User: The target is a rod shape-determining protein from an uncultured Oscillibacter species, possibly just one domain of it.

Target sequence: MVQRVRPGMRDAFYEGGRPLLEEWSRTFAPAEITVRCLKTGKQVREKSLVAAQIRAEDGMMERCLAAGEAARAYEDVSGAVVFSPLREGQVACYGGARFLFKALLRQMGPLLPKPLVCVRVQDRTTQVEEIAMTDALLQAGARKVLLYRGSLSGALDRVAERKELRNAVVVHIEPGM

The starting design is a 68-residue minibinder: MKEYDSKLKYRKVEIELKDGTKVVLYIYVLENKDGTVDFPKNFIFFSEKGFVGVDIEDIASIKLLDEE

The predicted pose of the binder on its target:
């Protein structure tokens, strides 16, 4: 999916007829993300949304303000953008993804020791996106990250240490619209 | 399971779209140990007015700019 933007521009155009930008960011239905503890079954669900301050001169994201549904409070705040940091289940904005994941893990409550975090990746996921996902989760509070394809049970069978499974969580990213 | 020693950074890039339009913005990149830079397939641009998600397949070129 392609949209174009120039610095300072709210409306973009796309040769080929796609509309964009401010209207796009206001009308899409963000995906949902769930985090589930494998041992206890405790589950947290949230919208894949972040509000962030944007530096006007060059579009640099300065800091994140809120994650999940709470981010919508910033939809009318000047200098803030509400967006999803994940596109098609992949990291599209590393700083936003890190912030969102941290909020989700915090909502799970105390995870001590830090958890093994498991996320399914698709065959089309590139190495850069795998590294971004892993690093965002490590910085969000994971002890280790397991990116897997196929079944989770199969991937976990290759994890040799039972102690890691005691505090394991699964992050599930539902596709958005 | 991968062990990561990543150097994920936001770097300034010049992006040329297939219609010839050029923009200069920040995106995240992976900086490798040998100094080369890999770009994500999928990323978001920002301005004070909003954001745009972009796939690399719809971009004519990406050029890493020097930071001064």

What is the site like?

Advisor: It combines hydrophobic target residues on strands (Ile54, Val81, Phe83), helices (Tyr94, Val128, Ile131, Ala132) and loops (Leu21, Trp24, Met60, Ala92) with charged ones such as Arg87 and Glu129. All structures and binding outcomes here are predictions from modeled complexes, not measurements. Each design is compared with the working design, the best so far.

User: What happens with p.Tyr28Leu, p.Lys41Arg and p.Ser47Thr in the binder?

Advisor: Together they are predicted to be harmful. On binder strand 2, Tyr28 hydrogen-bonds to the target's Val91 backbone and packs against Val91, Ala92, Tyr94 and Ala132. Leucine, shorter and without a hydroxyl, keeps only Tyr94. The binder shifts, its Tyr10 loses hydrogen bonds, and its Arg41 sits near the like-charged target Arg124. Thr47 makes no lasting contact.

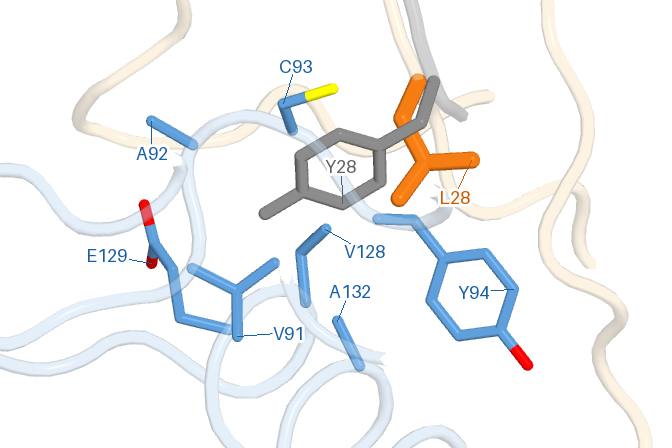
The p.Tyr28Leu change near target Val91, Ala92 and Tyr94, with the old side chain gray, the new one orange and target residues blue. These views use one predicted model apiece and draw its polar contacts as dashes; some don't hold up in repeat predictions, and the text doesn't count them.

User: How about p.Tyr4Ile, p.Ile44His and p.Phe51Thr?

Advisor: This is a far poorer predicted binder, with no reliable placement on the target. Originally, binder Tyr4 meets target Ile131, Ile44 on strand 4 lies against target Arg87 and Ala92, and Phe51 on strand 5 covers target Phe28, Val81 and Phe83. More polar replacements plausibly suit those hydrophobic contacts badly.

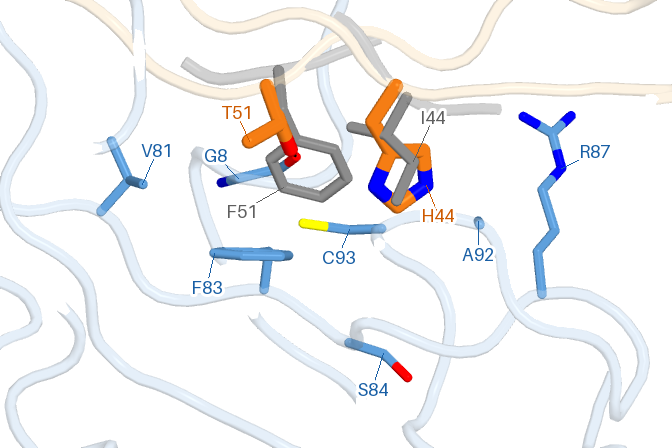
The p.Phe51Thr and p.Ile44His changes beside target Val81, Phe83, Arg87 and Ala92.

User: And p.Tyr28Val with p.Lys49Gly and p.Val52Ile?

Advisor: The combination is predicted to be severely damaging, and no dependable complex emerges. Binder Lys49 and Val52 only graze the target beforehand, so suspicion falls on valine's inability to match Tyr28's reach, though glycine could also loosen the binder's loop.

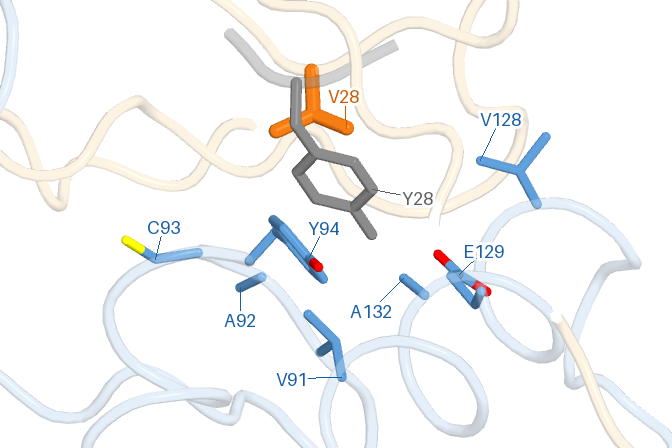
The p.Tyr28Val change, overlaid on the earlier pose near target Val91, Tyr94 and Ala132.

User: What do p.Tyr4Phe, p.Leu30Asp and p.Phe46Pro do?

Advisor: They are predicted to be very harmful, leaving the binding mode unresolved. Binder Leu30 normally rests on target Val128 and Ile131, an unwelcoming surface for a charge. Binder Phe46 sits among target Ile54, Val81, Phe83 and Cys93; proline removes that aromatic ring and may disrupt strand 4. Position 4 loses only a hydroxyl.

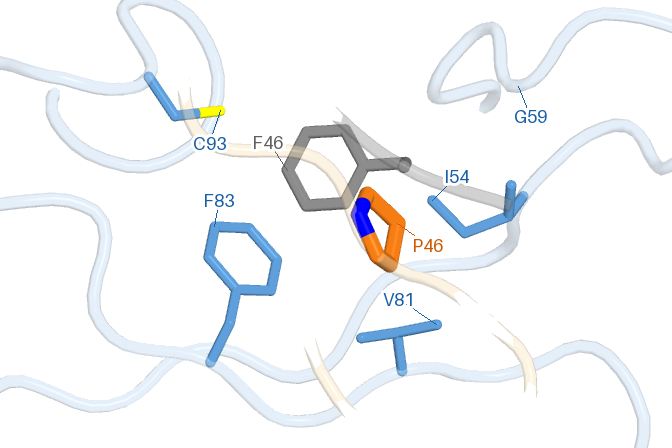
The p.Phe46Pro change, overlaid on the earlier pose among target Ile54, Val81 and Phe83.

User: What about p.Asn42Asp and p.Lys49Leu?

Advisor: The result is a much poorer predicted binder, without a trustworthy pose. Binder Asn42 hydrogen-bonds to target Arg87 and, through its backbone, to target Glu129. Aspartate might suit the arginine but repel the glutamate. Binder Lys49 only brushes target Glu22, so its role is unclear.

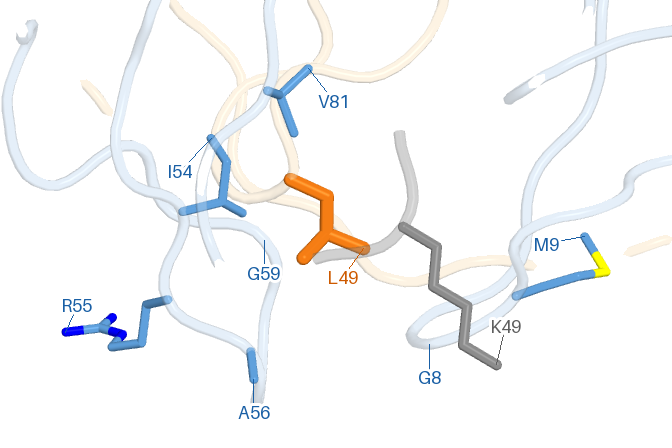
The p.Lys49Leu change, overlaid on the earlier pose near target Ile54, Arg55 and Val81.

User: And p.Pro40Asp with p.Lys49His?

Advisor: This pair is predicted to be damaging, and its placement is uncertain too. Pro40, in a binder loop, leans on target Val128, so aspartate probably costs both nonpolar packing and rigidity. Every design replacing Lys49 so far loses its pose, but always with other changes present.

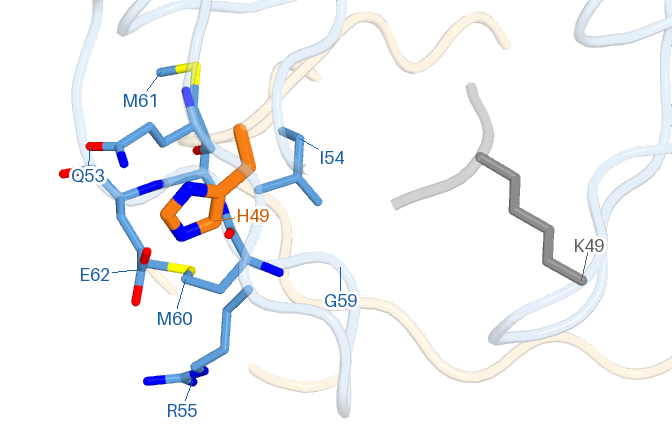
The p.Lys49His change, overlaid on the earlier pose near target Ile54, Arg55 and Met60.

User: How do p.Asp38Asn and p.Lys41Arg fare?

Advisor: They are predicted to be helpful, and this becomes the working design. The pose moves, yet the contacts at these positions do not explain the gain. Binder residue 38 still skims target Val128, while Arg41, like lysine, touches target Thr126 and bonds through its backbone to Glu129. Arg41 also appears in the earlier, poorer design with Leu28, so it guarantees nothing.

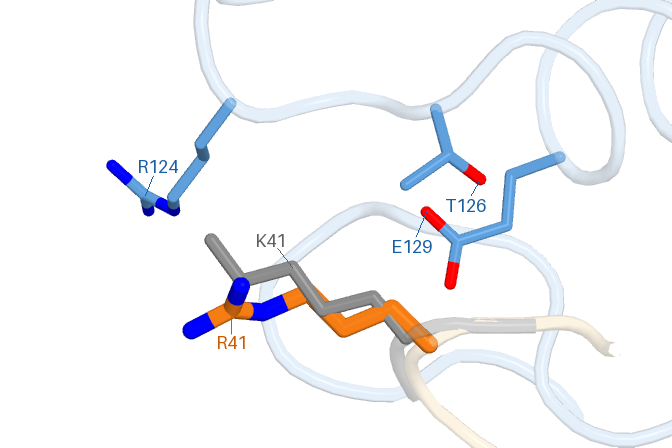
The p.Lys41Arg change beside target Arg124, Thr126 and Glu129.

User: What follows from p.Phe39Tyr, p.Ser47Thr and p.Gly53Pro?

Advisor: A better predicted binder results, and all three carry forward. On strand 5, binder Gly53 hardly reaches target Arg87, whereas proline packs against both Arg87 and Trp24. Its rigid, nonpolar ring is a natural partner for tryptophan and may explain the gain, though it is not tested alone. Binder Tyr39 and Thr47 make only glancing contacts.

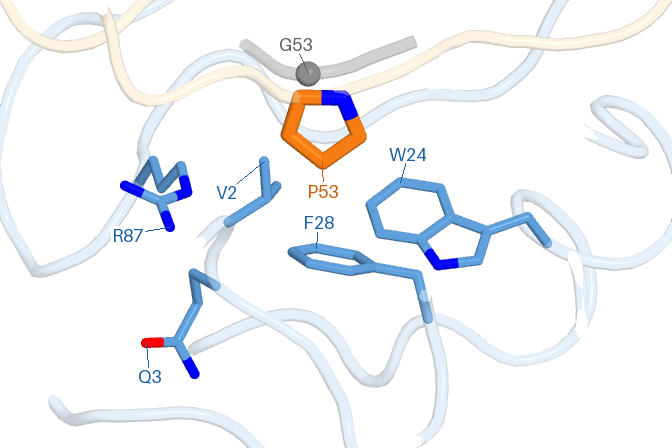
The p.Gly53Pro change beside target Trp24, Phe28 and Arg87.

User: What about p.Tyr39Phe, p.Asn42Tyr and p.Phe46Gln?

Advisor: These are predicted to be highly damaging. Binder Tyr42 gains packing around target Arg87 and a hydrogen bond to Glu88, but the backbone bond to target Glu129 disappears. Binder Gln46 keeps target Ile54 while losing Met61, Val81, Phe83 and Cys93, and new contacts apparently cannot compensate. Position 39 stays peripheral.

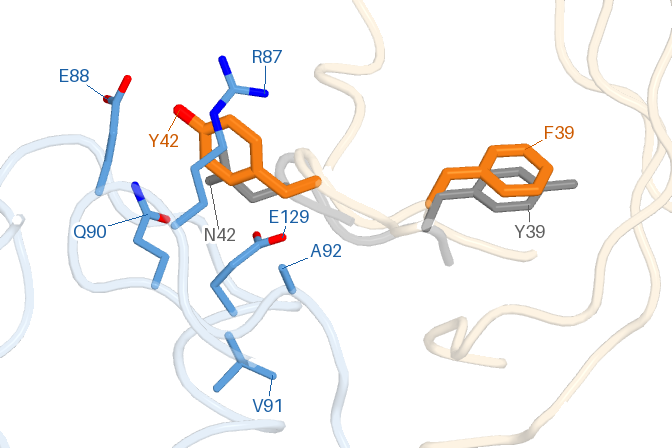
The p.Asn42Tyr and p.Tyr39Phe changes, with target Arg87, Glu88, Ala92 and Glu129.

User: And p.Tyr10Phe plus p.Arg41Ala?

Advisor: That makes a far poorer predicted binder, with no convincing docked arrangement. Tyr10, on binder strand 1, packs against target Met60 and hydrogen-bonds to the backbone of Tyr94 and Gly95. Phenylalanine lacks the hydroxyl, a plausible cause. Binder Arg41 bonds to target Glu129 through its backbone, which alanine retains, although losing the positive charge could matter.

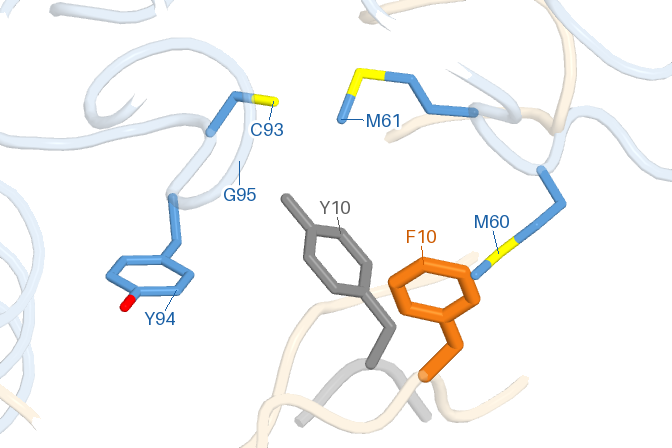
The p.Tyr10Phe change, overlaid on the earlier pose near target Met60, Tyr94 and Gly95.

User: How do p.Tyr39Gln and p.Phe45Gln turn out?

Advisor: They are predicted to be harmful. Before and after, binder residue 39 only grazes target Val128 and residue 45 has no persistent contact. The effect looks indirect, perhaps through the binder's own packing: the pose shifts, and binder Leu8, Tyr10 and Tyr28 lose contacts with target Asp135, Gly95 and Ala92, respectively.

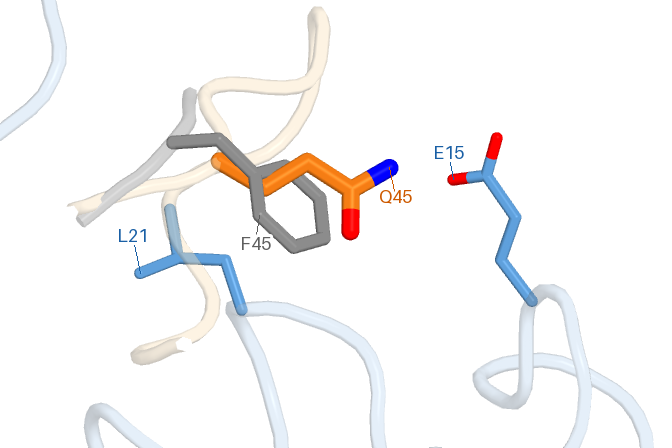
The p.Phe45Gln change, with target Glu15 and Leu21.

User: What of p.Glu3Gln, p.Phe46Tyr and p.Pro53Asn?

Advisor: The set is predicted to be strongly damaging. Binder Tyr46 touches target Ile54 and Ala56 but gives up Met61, Val81, Phe83 and Cys93, suggesting that this pocket resists even an added hydroxyl. Binder Asn53 keeps target Arg87 but loses Trp24. Position 3 remains outside the interface.

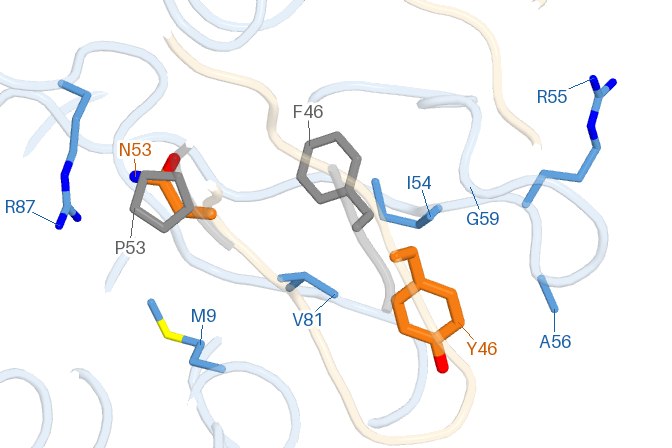
The p.Phe46Tyr and p.Pro53Asn changes, with target Ile54, Ala56, Val81 and Arg87.

User: And p.Tyr28Ala with p.Phe43Tyr?

Advisor: This design is a much poorer predicted binder and cannot be placed reliably. Binder Phe43 has only marginal contact with target Ala92, whereas alanine removes Tyr28's ring and its bond to target Val91. Leucine, valine and alanine at 28 all accompany losses, which suggests size matters there.

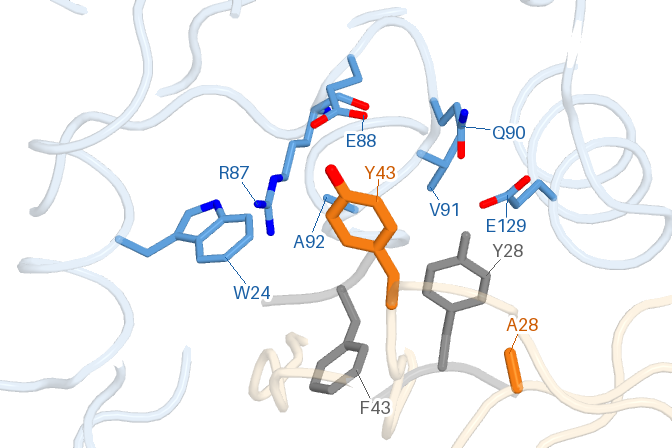
The p.Tyr28Ala and p.Phe43Tyr changes, with target Arg87, Val91 and Ala92.

User: What happens with p.Leu30Phe, p.Asn38Tyr and p.Val52Thr?

Advisor: They are predicted to be very harmful. Locally, little looks amiss: binder Phe30 adds target Ala132 to Val128 and Ile131, Tyr38 settles against target Val128, and Thr52 keeps target Leu21. The extra bulk may displace the binder, however, since its Leu8, Tyr10 and Tyr28 all lose contacts. Threonine also brings a hydroxyl to a hydrophobic neighbor.

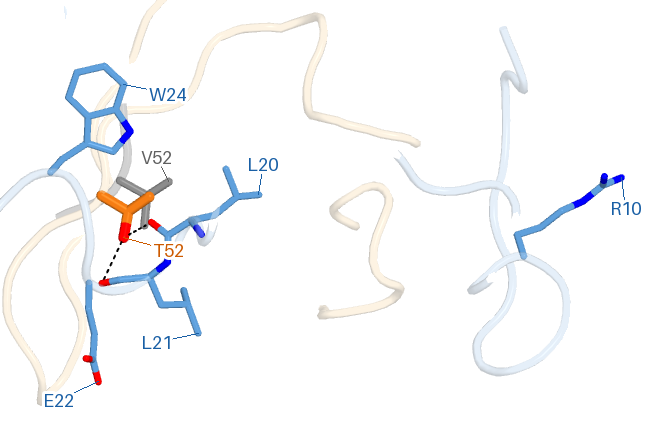
The p.Val52Thr change beside target Leu20, Leu21 and Trp24.

User: How about p.Val24Ile, p.Glu48Lys and p.Val52Ile?

Advisor: These are predicted to be advantageous and join the working design. Binder Val52 packs only on target Leu21; the larger isoleucine also reaches Glu22 and Glu23. As the pose adjusts, binder Thr47 gains a hydrogen bond to target Glu23. Binder Ile24 and Lys48 make no stable contact. A closer fit to this target loop may be responsible, but Ile52 also appears in the much poorer design with Val28, so context matters.

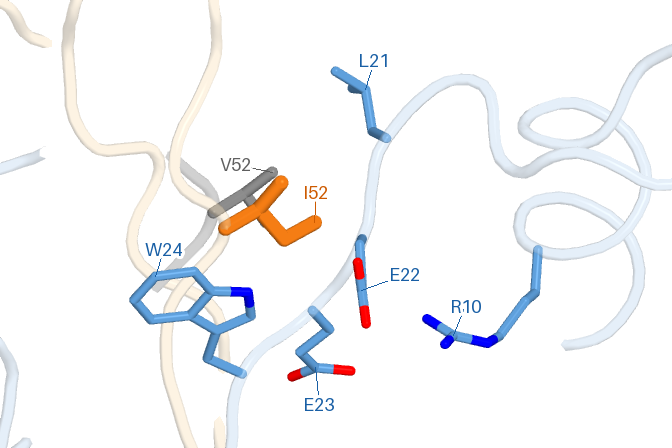
The p.Val52Ile change beside target Leu21, Glu22 and Glu23.

User: And p.Thr36Ser, p.Asn38Asp and p.Phe51Val?

Advisor: They give a far poorer predicted binder. Binder Phe51 packs against target Trp24, Phe28 and Phe83 and makes a backbone hydrogen bond with Trp24. Valine reaches only Val81 and Phe83, and the bond between binder Thr47 and target Glu23 also goes. As with threonine, a small side chain seems unable to span this aromatic patch. Contacts at binder positions 36 and 38 are unchanged.

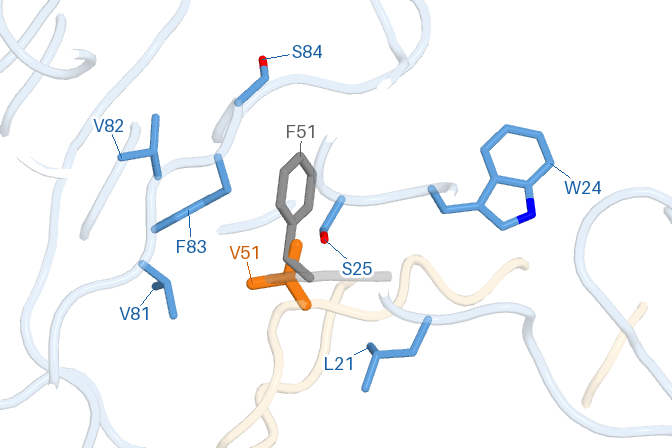
The p.Phe51Val change among target Trp24, Val81 and Phe83.

User: Which design comes out best overall?

Advisor: The one combining p.Val24Ile, p.Asp38Asn, p.Phe39Tyr, p.Lys41Arg, p.Ser47Thr, p.Glu48Lys, p.Val52Ile and p.Gly53Pro. It is a far better predicted binder than the start, with a confidently modeled interface.

Final sequence: MKEYDSKLKYRKVEIELKDGTKVILYIYVLENKDGTVNYPRNFIFFTKKGFIPVDIEDIASIKLLDEE

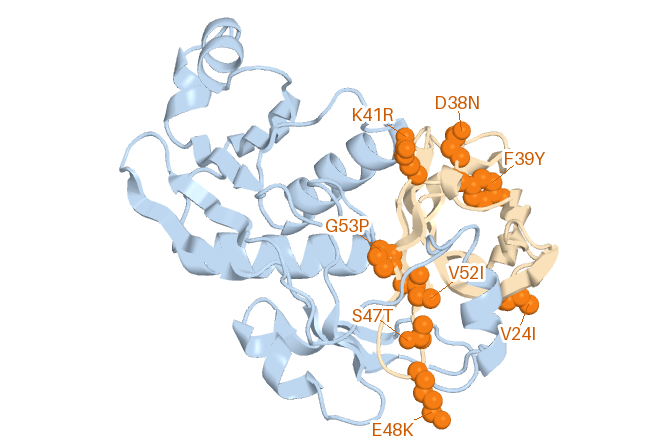
The whole final complex, with the target pale blue, the binder pale orange and side chains that differ from the start as orange spheres.

User: So what does this target want from a binder?

Advisor: The predictions favor aromatic anchors, although no change is tested alone. Binder Phe46 fills the hydrophobic pocket around target Ile54, Val81 and Phe83, and Phe51 covers target Trp24 and Phe28. Binder Tyr10 ends up against target Met60 and Met61, hydrogen-bonding to the latter's backbone, while Tyr28 lies along target Cys93 to Gly95.

Around these, they favor moderately sized nonpolar residues: binder Leu30 and Pro40 at target Val128, Ile44 at target Ala92, Ile52 at target Leu21 and Pro53 at target Trp24. Binder Asn42 and Thr47 supply hydrogen bonds to target Glu129 and Glu23, respectively.

They disfavor shrinking the anchors, adding polarity at binder positions 44, 46 or 51, placing aspartate at 30, 40 or 42, and crowding the target's Val128 helix. Extra local contacts are not enough when the rest of the binder shifts and loses its own.